# A helical minibinder on the sheet of a DUF4249 family protein

The binder covered a face of β-strands on a DUF4249 family protein from Ignavibacteria, where aromatic and aliphatic side chains lay among charged and hydroxyl-bearing ones.

Target sequence: MKKLLQVFLISIIFISCREEIVSPDNPAGNINEPVYSRTSFSYTFTINAENITRLVRDNTNLNITSSRIFLIIDDYASGRVEINIQNDDSFIIYSSVFANNTYGIIEEFEGYLPAYITINFIDFTGKFKVILSNSD

Starting binder: SYMDLSEEEKEKLFKIFFDASIEFLKLVKELRKKGKLTGEQKERSKEIIVEMTDFLLNRDPNAMSDEDYEEMFEIYDEIIELYEEIKKLQ

Modelled complex:
């Protein structure tokens, strides 16, 4: 792992030496304004929440059968969040509820396409991020 | 500059970090449950997990600066160093 990353890093340095102009926007986002992000292997939802009651339902657009949920809650103050993953027949393949800080919850499951994610905030205050990804 | 990389190349860098972070967290949780970590290793792992989770919480892999990538690789080096030390305790 370390040698591969170091070789990759060295290659990047030789490509270009350009001045960095602007840092990206705060990825935690504005209060109660969700940030959605996708890569070829992941779906990510982030919110910096203050007393939000809101149901989020989204298509993950992931074509995978070995899945991992990585979940962070920081600065938890109140309320709860309910999270469900459903397959393409709306069968629930993962379900959990949180009302506390977490420092990297990892849950893995196999054999089902994680077609939909539902995130239900109930009077929730805290910083929340979930990354649903291919576990392979 | 990392900004000259393709989106695919940037995604691969993030995936390497993310996968290493996950494997590290799993190993630490396992060894803590088994009671195999020293007090010093417990403290070092806590510090790295805080840095790792704070970075993951507050960064979007599709909008990372050169400074963000540099921070990511510093955390990655810490992860690998402790991971290689403690994996033999499995």
């Amino acid at each position: 792992m370390k040698k591969l990353l170091q070789v990759f890093l060295i290659s990047i340095i030789f490509i270009s030496c350009r001045e960095e102009i602007v840092s990206p926007d705060n990825p935690a986002g504005n209060i109660n304004e969700p940030v959605y992000s996708r890569t070829s292997f992941s779906y990510t939802f982030t919110i910096n929440a203050e007393n939000i009651t809101r149901l989020v339902r989204d298509n993950t657009n992931l074509n995978i059968t070995s899945s991992r949920i990585f979940l962070i809650i920081d600065d938890y103050a109140s309320g709860r969040v309910e999270i469900n993953i459903q397959n393409d027949d709306s069968f629930i393949i993962y379900s959990s509820v949180f009302a506390n800080n977490t420092y990297g919850i990892i849950e893995e499951f196999e054999g089902y396409l994680p077609a939909y994610i539902t995130i239900n905030f109930i009077d929730f205050t805290g910083k929340f991020k979930v990354i649903l990804s291919n576990s392979d | 500059s990392y900004m000259d990389l393709s989106e695919e190349e940037k995604e691969k860098l993030f995936k390497i970090f993310f996968d290493a972070s996950i494997e590290f967290l799993k190993l630490v949780k396992e060894l803590r449950k088994k009671g195999k970590l020293t007090g010093e290793q417990k403290e070092r792992s806590k510090e790295i997990i805080v840095e790792m989770t704070d970075f993951l919480l507050n960064r979007d892999p599709n909008a990372m600066s050169d400074e963000d990538y540099e921070e990511m690789f510093e955390i990655y080096d810490e992860i690998i160093e402790l991971y290689e030390e403690i994996k033999k305790l499995q």

Every structure and outcome here was computed, and none was measured in a lab.

Binder helices 1 and 2 lay across target F70, I72 and I106, and the loop after helix 2 reached target S37. Helix 3 touched the target's N-terminal segment. Each trial mutated the current lead, initially the starting binder, and was judged against it.

## The contact helices and the binder's N-terminus

In trial 1, the sequence containing T53->L was predicted to bind far more loosely. T53, on helix 2, had only grazed target F70, I72, Y103 and G104. The variant took a different pose, with L53 against target F8, S11 and I15. The larger side chain may not have fitted the original arrangement in this background.

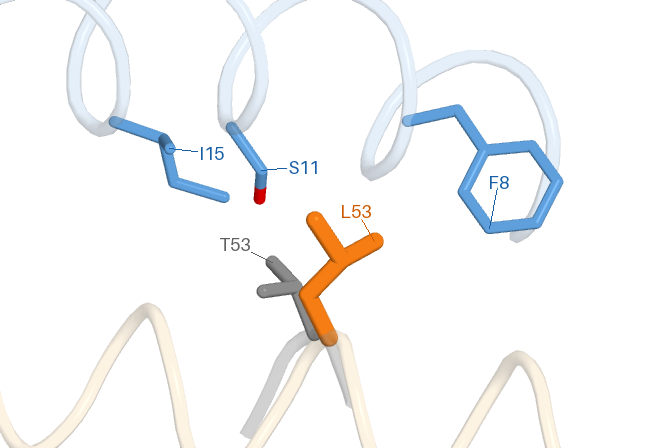
T53->L near target F8, S11 and I15, with the old binder overlaid on the new pose (old side chain gray, new one orange, target residues blue). These views use one predicted model apiece and draw its polar contacts as dashes; the text follows the consensus of the predictions, so the two can differ.

Trial 2 set M3->R against the current lead, and their predicted binding was about the same. M3, in the N-terminal loop, had no steady target contact, and R3 only brushed target R18. Binder E11 gained a hydrogen bond to target T39, without evident benefit.

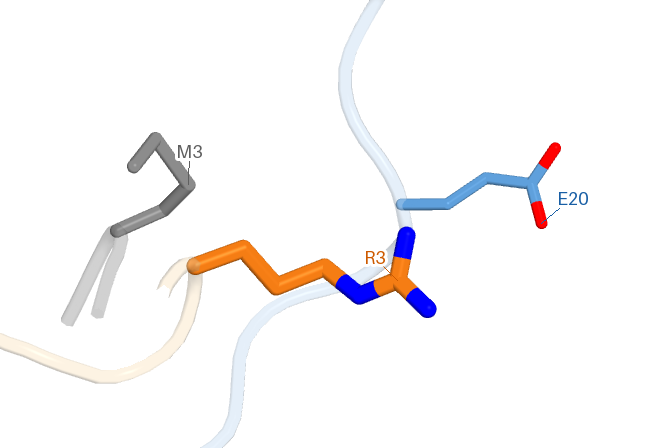
M3->R, shown with target E20.

Trial 3 evaluated I22->M, and the prediction was strongly unfavorable. I22, on helix 1, had packed against target R68, F70 and I106, whereas the variant could not be placed with confidence. Methionine is also hydrophobic, but its longer, flexible chain probably suited this site less than a compact, branched one.

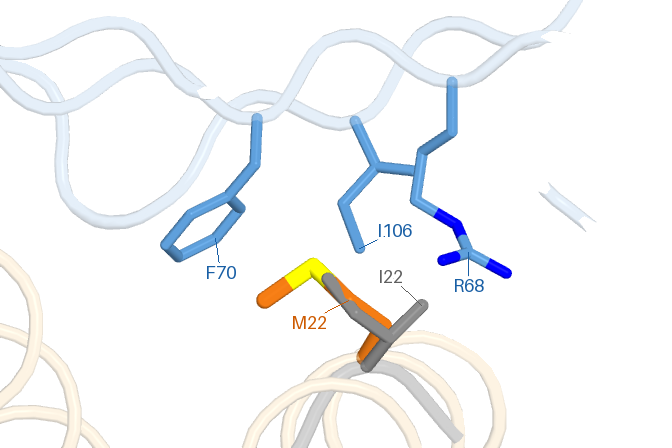
I22->M overlaid on the earlier pose, with target R68, F70 and I106.

Trial 4, M3->V, came out as a neutral change in predicted binding. The pose shifted, but neither methionine nor valine kept a steady target contact, suggesting that position 3 contributed little.

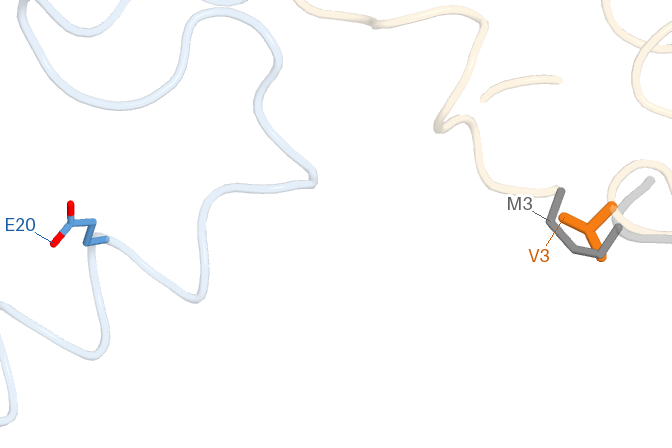
M3->V, shown with target E20.

## Around the loop after helix 2

Binding-wise, the D60->I variant of trial 5 was predicted to be severely impaired. D60 had hydrogen-bonded to target S37, which an isoleucine side chain cannot do, and no reliable pose emerged. This loop position seemed to need a polar group.

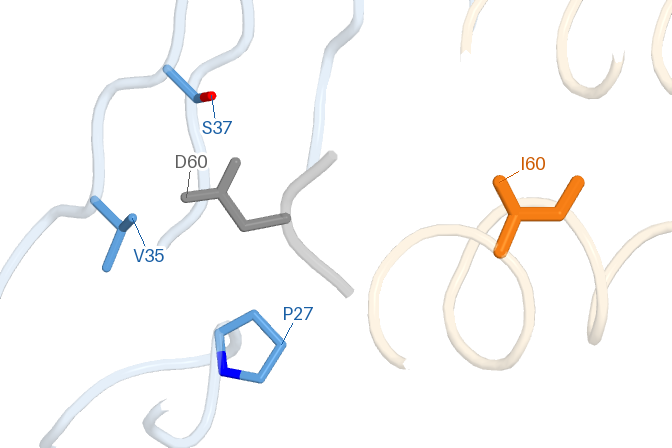
D60->I overlaid on the earlier pose, with target P27, V35 and S37.

In trial 6, the sequence containing D4->E/N62->Y bound with about unchanged tightness in the model. D4 had grazed target S16, while E4 packed on target R18. Y62 traded the asparagine's hydrogen bonds to target S37 and the R38 backbone for packing on target T39. Elsewhere, binder K12 and T53 gained packing on target F8 and I72, respectively, while binder D54 approached the like-charged target D74. Gains and losses may have cancelled.

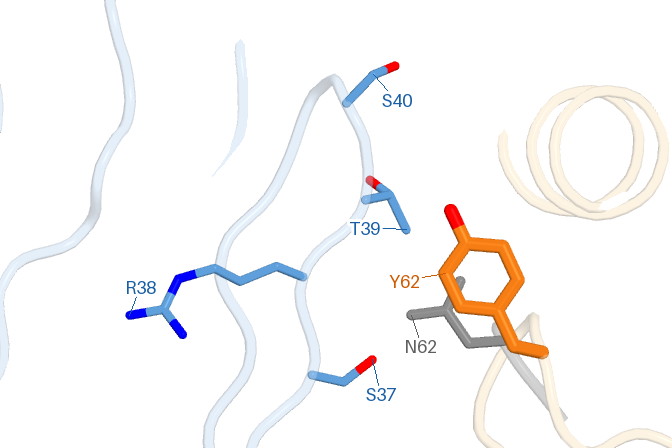
N62->Y with target S37, R38, T39 and S40.

Trial 7 compared A63->M with the current lead, and the variant was predicted to bind tighter. It became the current lead. Neither residue at this loop position touched the target steadily, so the contacts did not explain the gain.

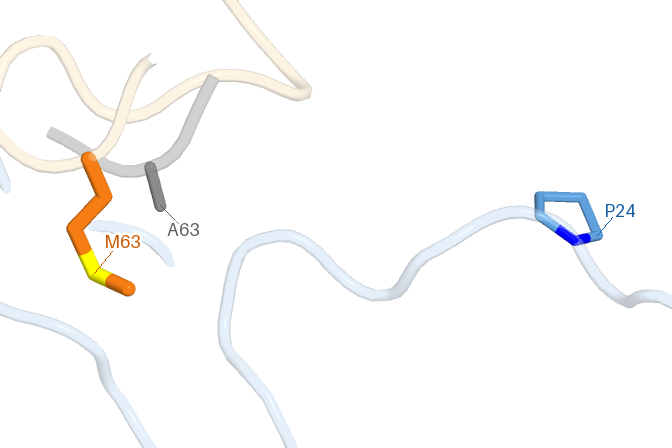
A63->M, shown with target P24.

Trial 8 evaluated D19->Y/N58->L, and the computed call was unfavorable. On helix 1, D19 had formed a salt bridge with target R68, whereas Y19 only skimmed target R18 in a different pose. On helix 2, position 58 went from grazing target P27 to packing on target N26, P27 and V35. The new packing did not rescue the pair, and neither mutation could be blamed alone.

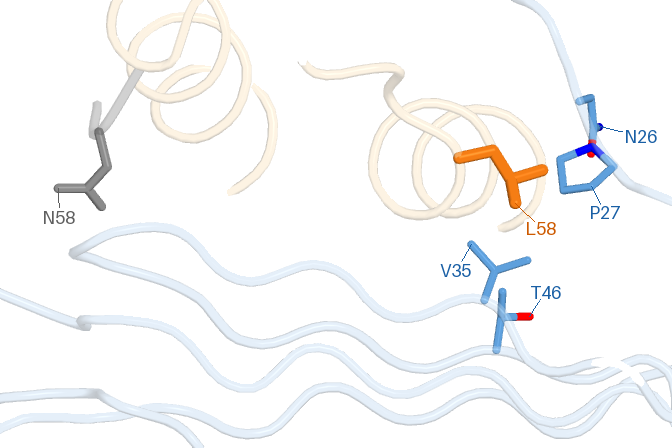
N58->L with target N26, P27, V35 and T46, the old binder overlaid on the new pose.

## The margins of the hydrophobic patch

Trial 9, L57->R, was a large setback for predicted binding. L57, on helix 2, had rested on target I72, D74 and K127, and the variant found no dependable pose. Arginine might have paired with target D74, but it would also have put a positive charge beside target K127 and disturbed the hydrophobic packing.

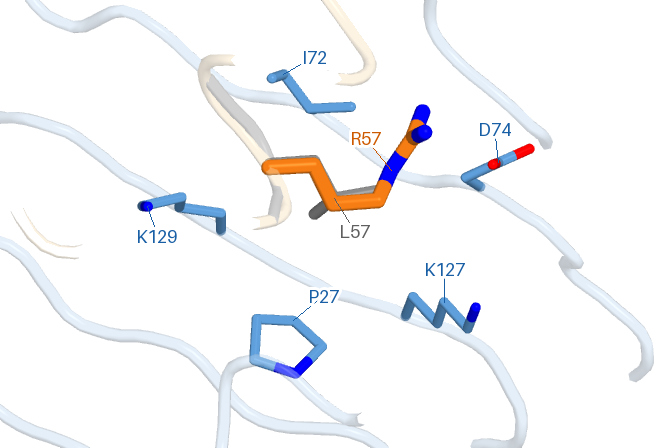
L57->R overlaid on the earlier pose, with target P27, I72, D74, K127 and K129.

In trial 10, modelled binding of the K29->V/L57->I variant was badly impaired. K29, on helix 1, had hydrogen-bonded to the backbone of target G104, which valine's side chain cannot do. Isoleucine kept position 57 hydrophobic but moved its branch point. The placement became uncertain, and either mutation could have been responsible.

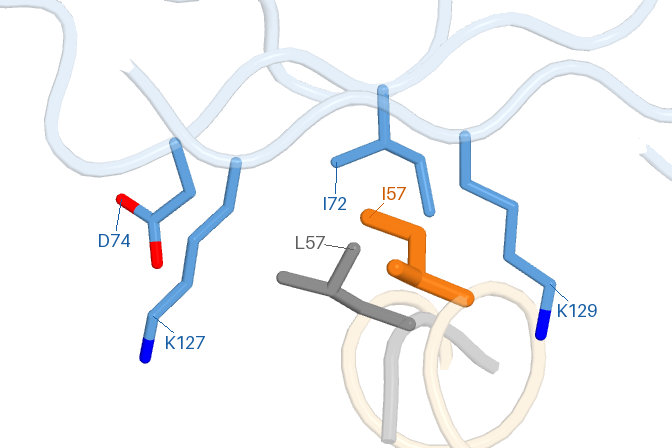
L57->I overlaid on the earlier pose, with target I72, D74, K127 and K129.

In trial 11, the sequence containing E11->F/K15->E was expected to bind much more loosely. On helix 1, E11 had packed on target T39 and S40 and hydrogen-bonded to S40 and its backbone, while K15 lay against target F41. The variant had no convincing pose. Losing the hydrogen-bonding carboxylate or reversing the lysine's charge could each have contributed.

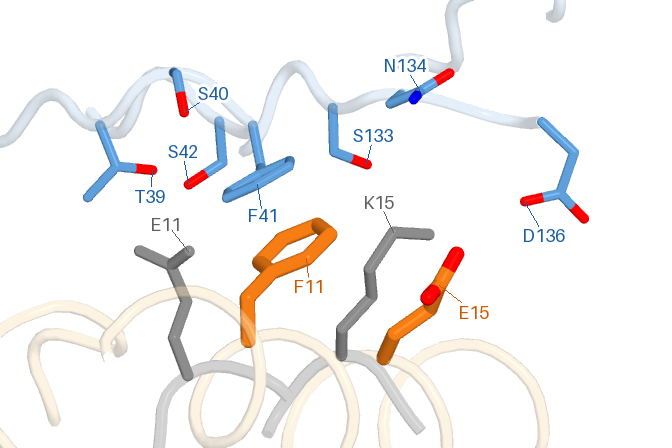
E11->F/K15->E with target T39, S40, F41, S42, S133, N134 and D136.

Trial 12 set D60->H against the current lead, and the variant was predicted to bind weaker. In a shifted pose, H60 packed on target V35 and T46 instead of hydrogen-bonding to target S37. Binder P61 and M63 gained packing on target T39 and P27, respectively, but binder N62 lost its bond to the target R38 backbone. Packing apparently made a poor substitute for the aspartate's polar contact.

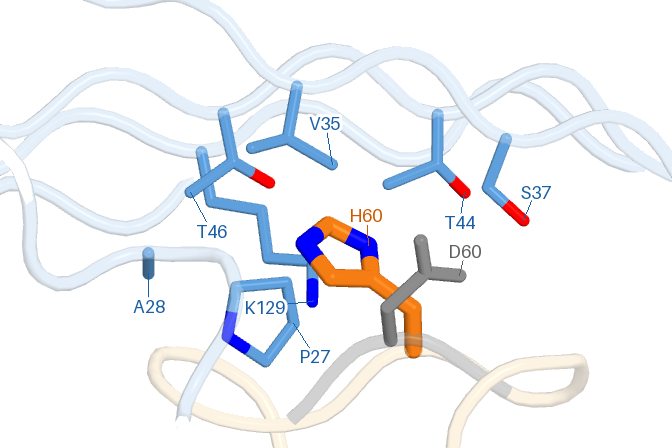
D60->H with target P27, A28, V35, S37, T44, T46 and K129, the old binder overlaid on the new pose.

Trial 13 evaluated E11->H/T53->W, and the prediction was strongly unfavorable. The pair removed the glutamate that bonded to target S40 and put a bulky ring where T53 had lightly touched target F70, I72 and Y103. The variant could not be positioned reliably. Lost hydrogen bonds and crowding were both plausible causes.

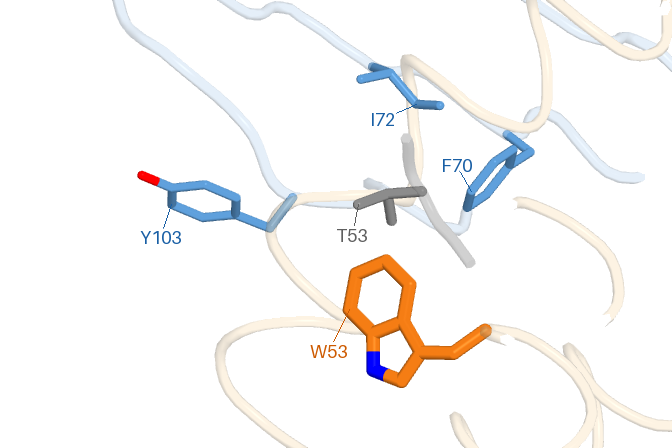
T53->W overlaid on the earlier pose, with target F70, I72 and Y103.

## Charged partners and central packing

Trial 14, K26->A, amounted to a large predicted setback. K26, on helix 1, had packed on target I106 and formed a salt bridge with target E108, while A26 hardly reached I106. Lysine probably served twice here, covering a hydrophobic residue with its carbon chain and pairing with an acid at its tip.

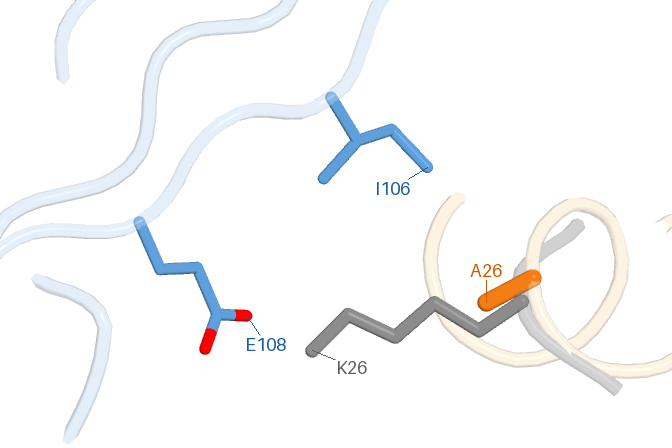
K26->A with target I106 and E108.

For trial 15's D19->N/D60->E variant, predicted binding was essentially unchanged. N19 gave up the salt bridge and only brushed target R68. E60 left target S37 but packed on target V35, hydrogen-bonded to target T46 and formed a salt bridge with target K129. Binder N62 lost its bond to the target R38 backbone. The longer acid's new partners may have offset these losses.

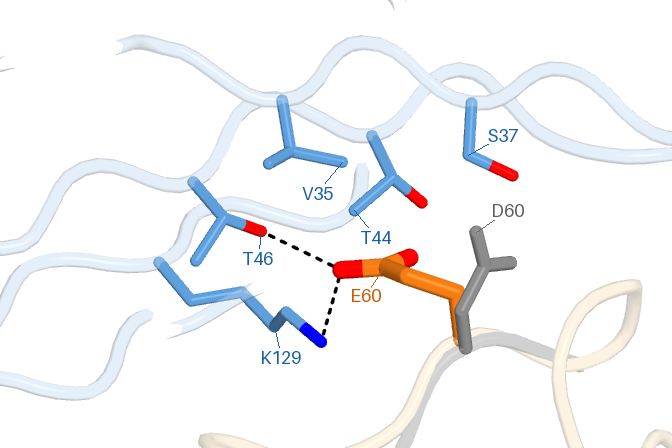
D60->E with target V35, S37, T44, T46 and K129.

In trial 16, the sequence containing I22->V/K29->R was predicted to bind more tightly, and it became the current lead. V22 kept the packing on target R68 and I106 but no longer reached target F70. R29 hydrogen-bonded to the backbone of target Y103 as well as G104. The pose shifted, bringing binder E23 near the like-charged target E108. The smaller branched residue may have eased the fit, or arginine's broader reach may have helped, but neither was tested alone.

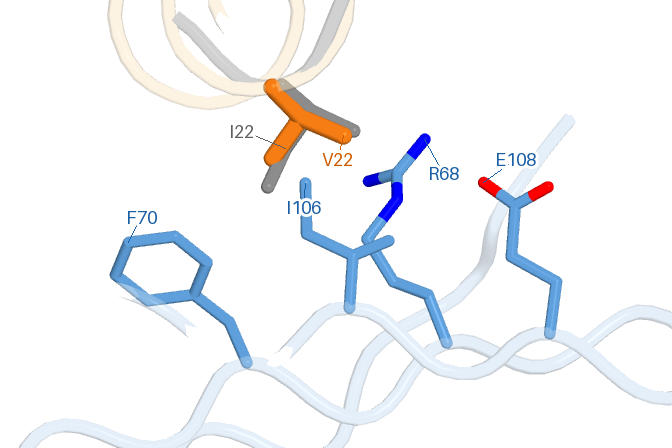
I22->V with target R68, F70, I106 and E108.

Trial 17 compared F14->W with the current lead, and the two bound about equally in the model. Both rings at this helix 1 position only grazed target F41, so the extra aromatic surface apparently went unused.

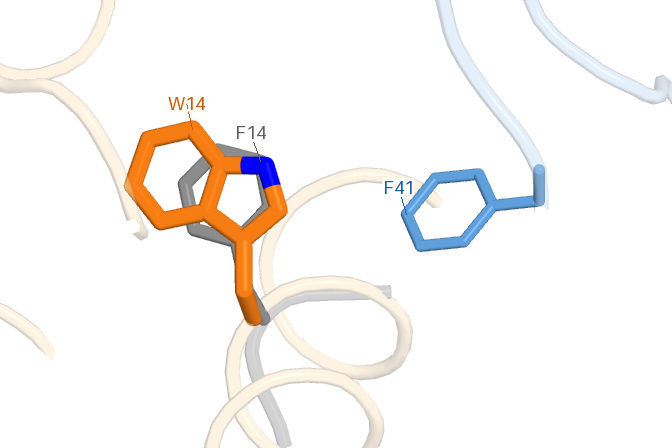
F14->W with target F41.

Trial 18 evaluated T53->L on the current lead, and the computed call was neutral. T53 had skimmed target I72 and Y103, whereas L53 packed on both and on target F70 in a shifted pose. The same mutation had been very costly in trial 1, so the intervening mutations may have helped accommodate it. Even so, more packing brought no gain.

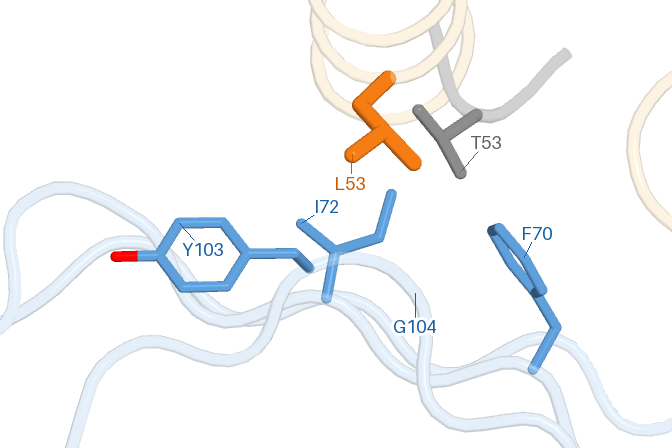
T53->L with target F70, I72, Y103 and G104.

Trial 19, L56->A, was a major setback in predicted binding. On helix 2, A56 kept the backbone hydrogen bond to target K129 but lost leucine's packing on target F70, and the pose shifted. This suggested that the hydrophobic side chain itself was important.

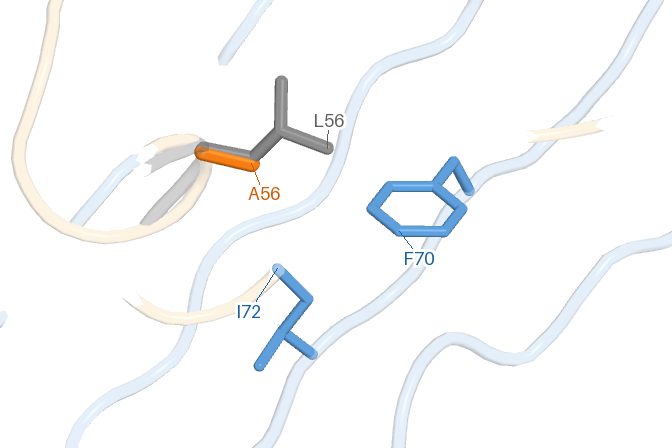
L56->A with target F70 and I72, the old binder overlaid on the new pose.

## The whole interface

The best design came from trial 16 and carried I22->V/K29->R/A63->M. Its modelled interface was confident, and it was predicted to bind far better than the starting binder.

Final binder: SYMDLSEEEKEKLFKIFFDASVEFLKLVRELRKKGKLTGEQKERSKEIIVEMTDFLLNRDPNMMSDEDYEEMFEIYDEIIELYEEIKKLQ

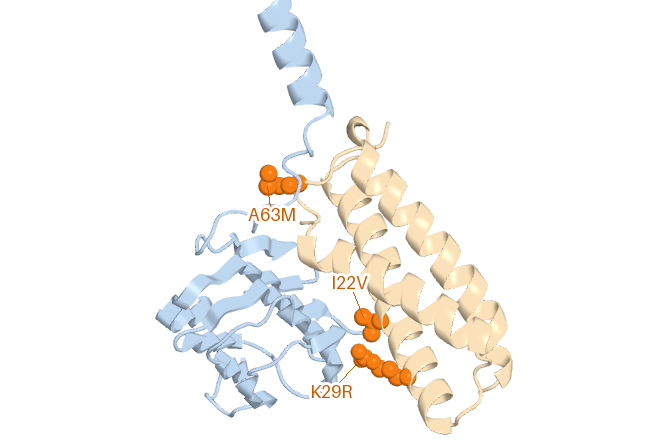
The final complex, with the target pale blue, the binder pale orange and side chains that differ from the start as orange spheres.

The predictions favored hydrophobic cover over target F70, I72 and I106, with leucine at binder positions 56 and 57 and a compact, branched residue at 22. Binder F18 and L25 also packed on this patch but were never varied.

Around the patch, they favored long basic side chains at binder 26, facing target E108, and at 29, reaching the backbone of target Y103 and G104. They also favored an acid at binder 60, paired with target S37 or K129. Binder E11, bonding to target S40, looked worth keeping, although it was only changed alongside other residues. Binder positions 3 and 14 tolerated the substitutions tried, and the advantage of M63 remained unexplained.

The predictions argued against alanine at binder 26 or 56, methionine at 22, arginine at 57, and isoleucine or histidine at 60. Added bulk at binder 53 was neutral at best.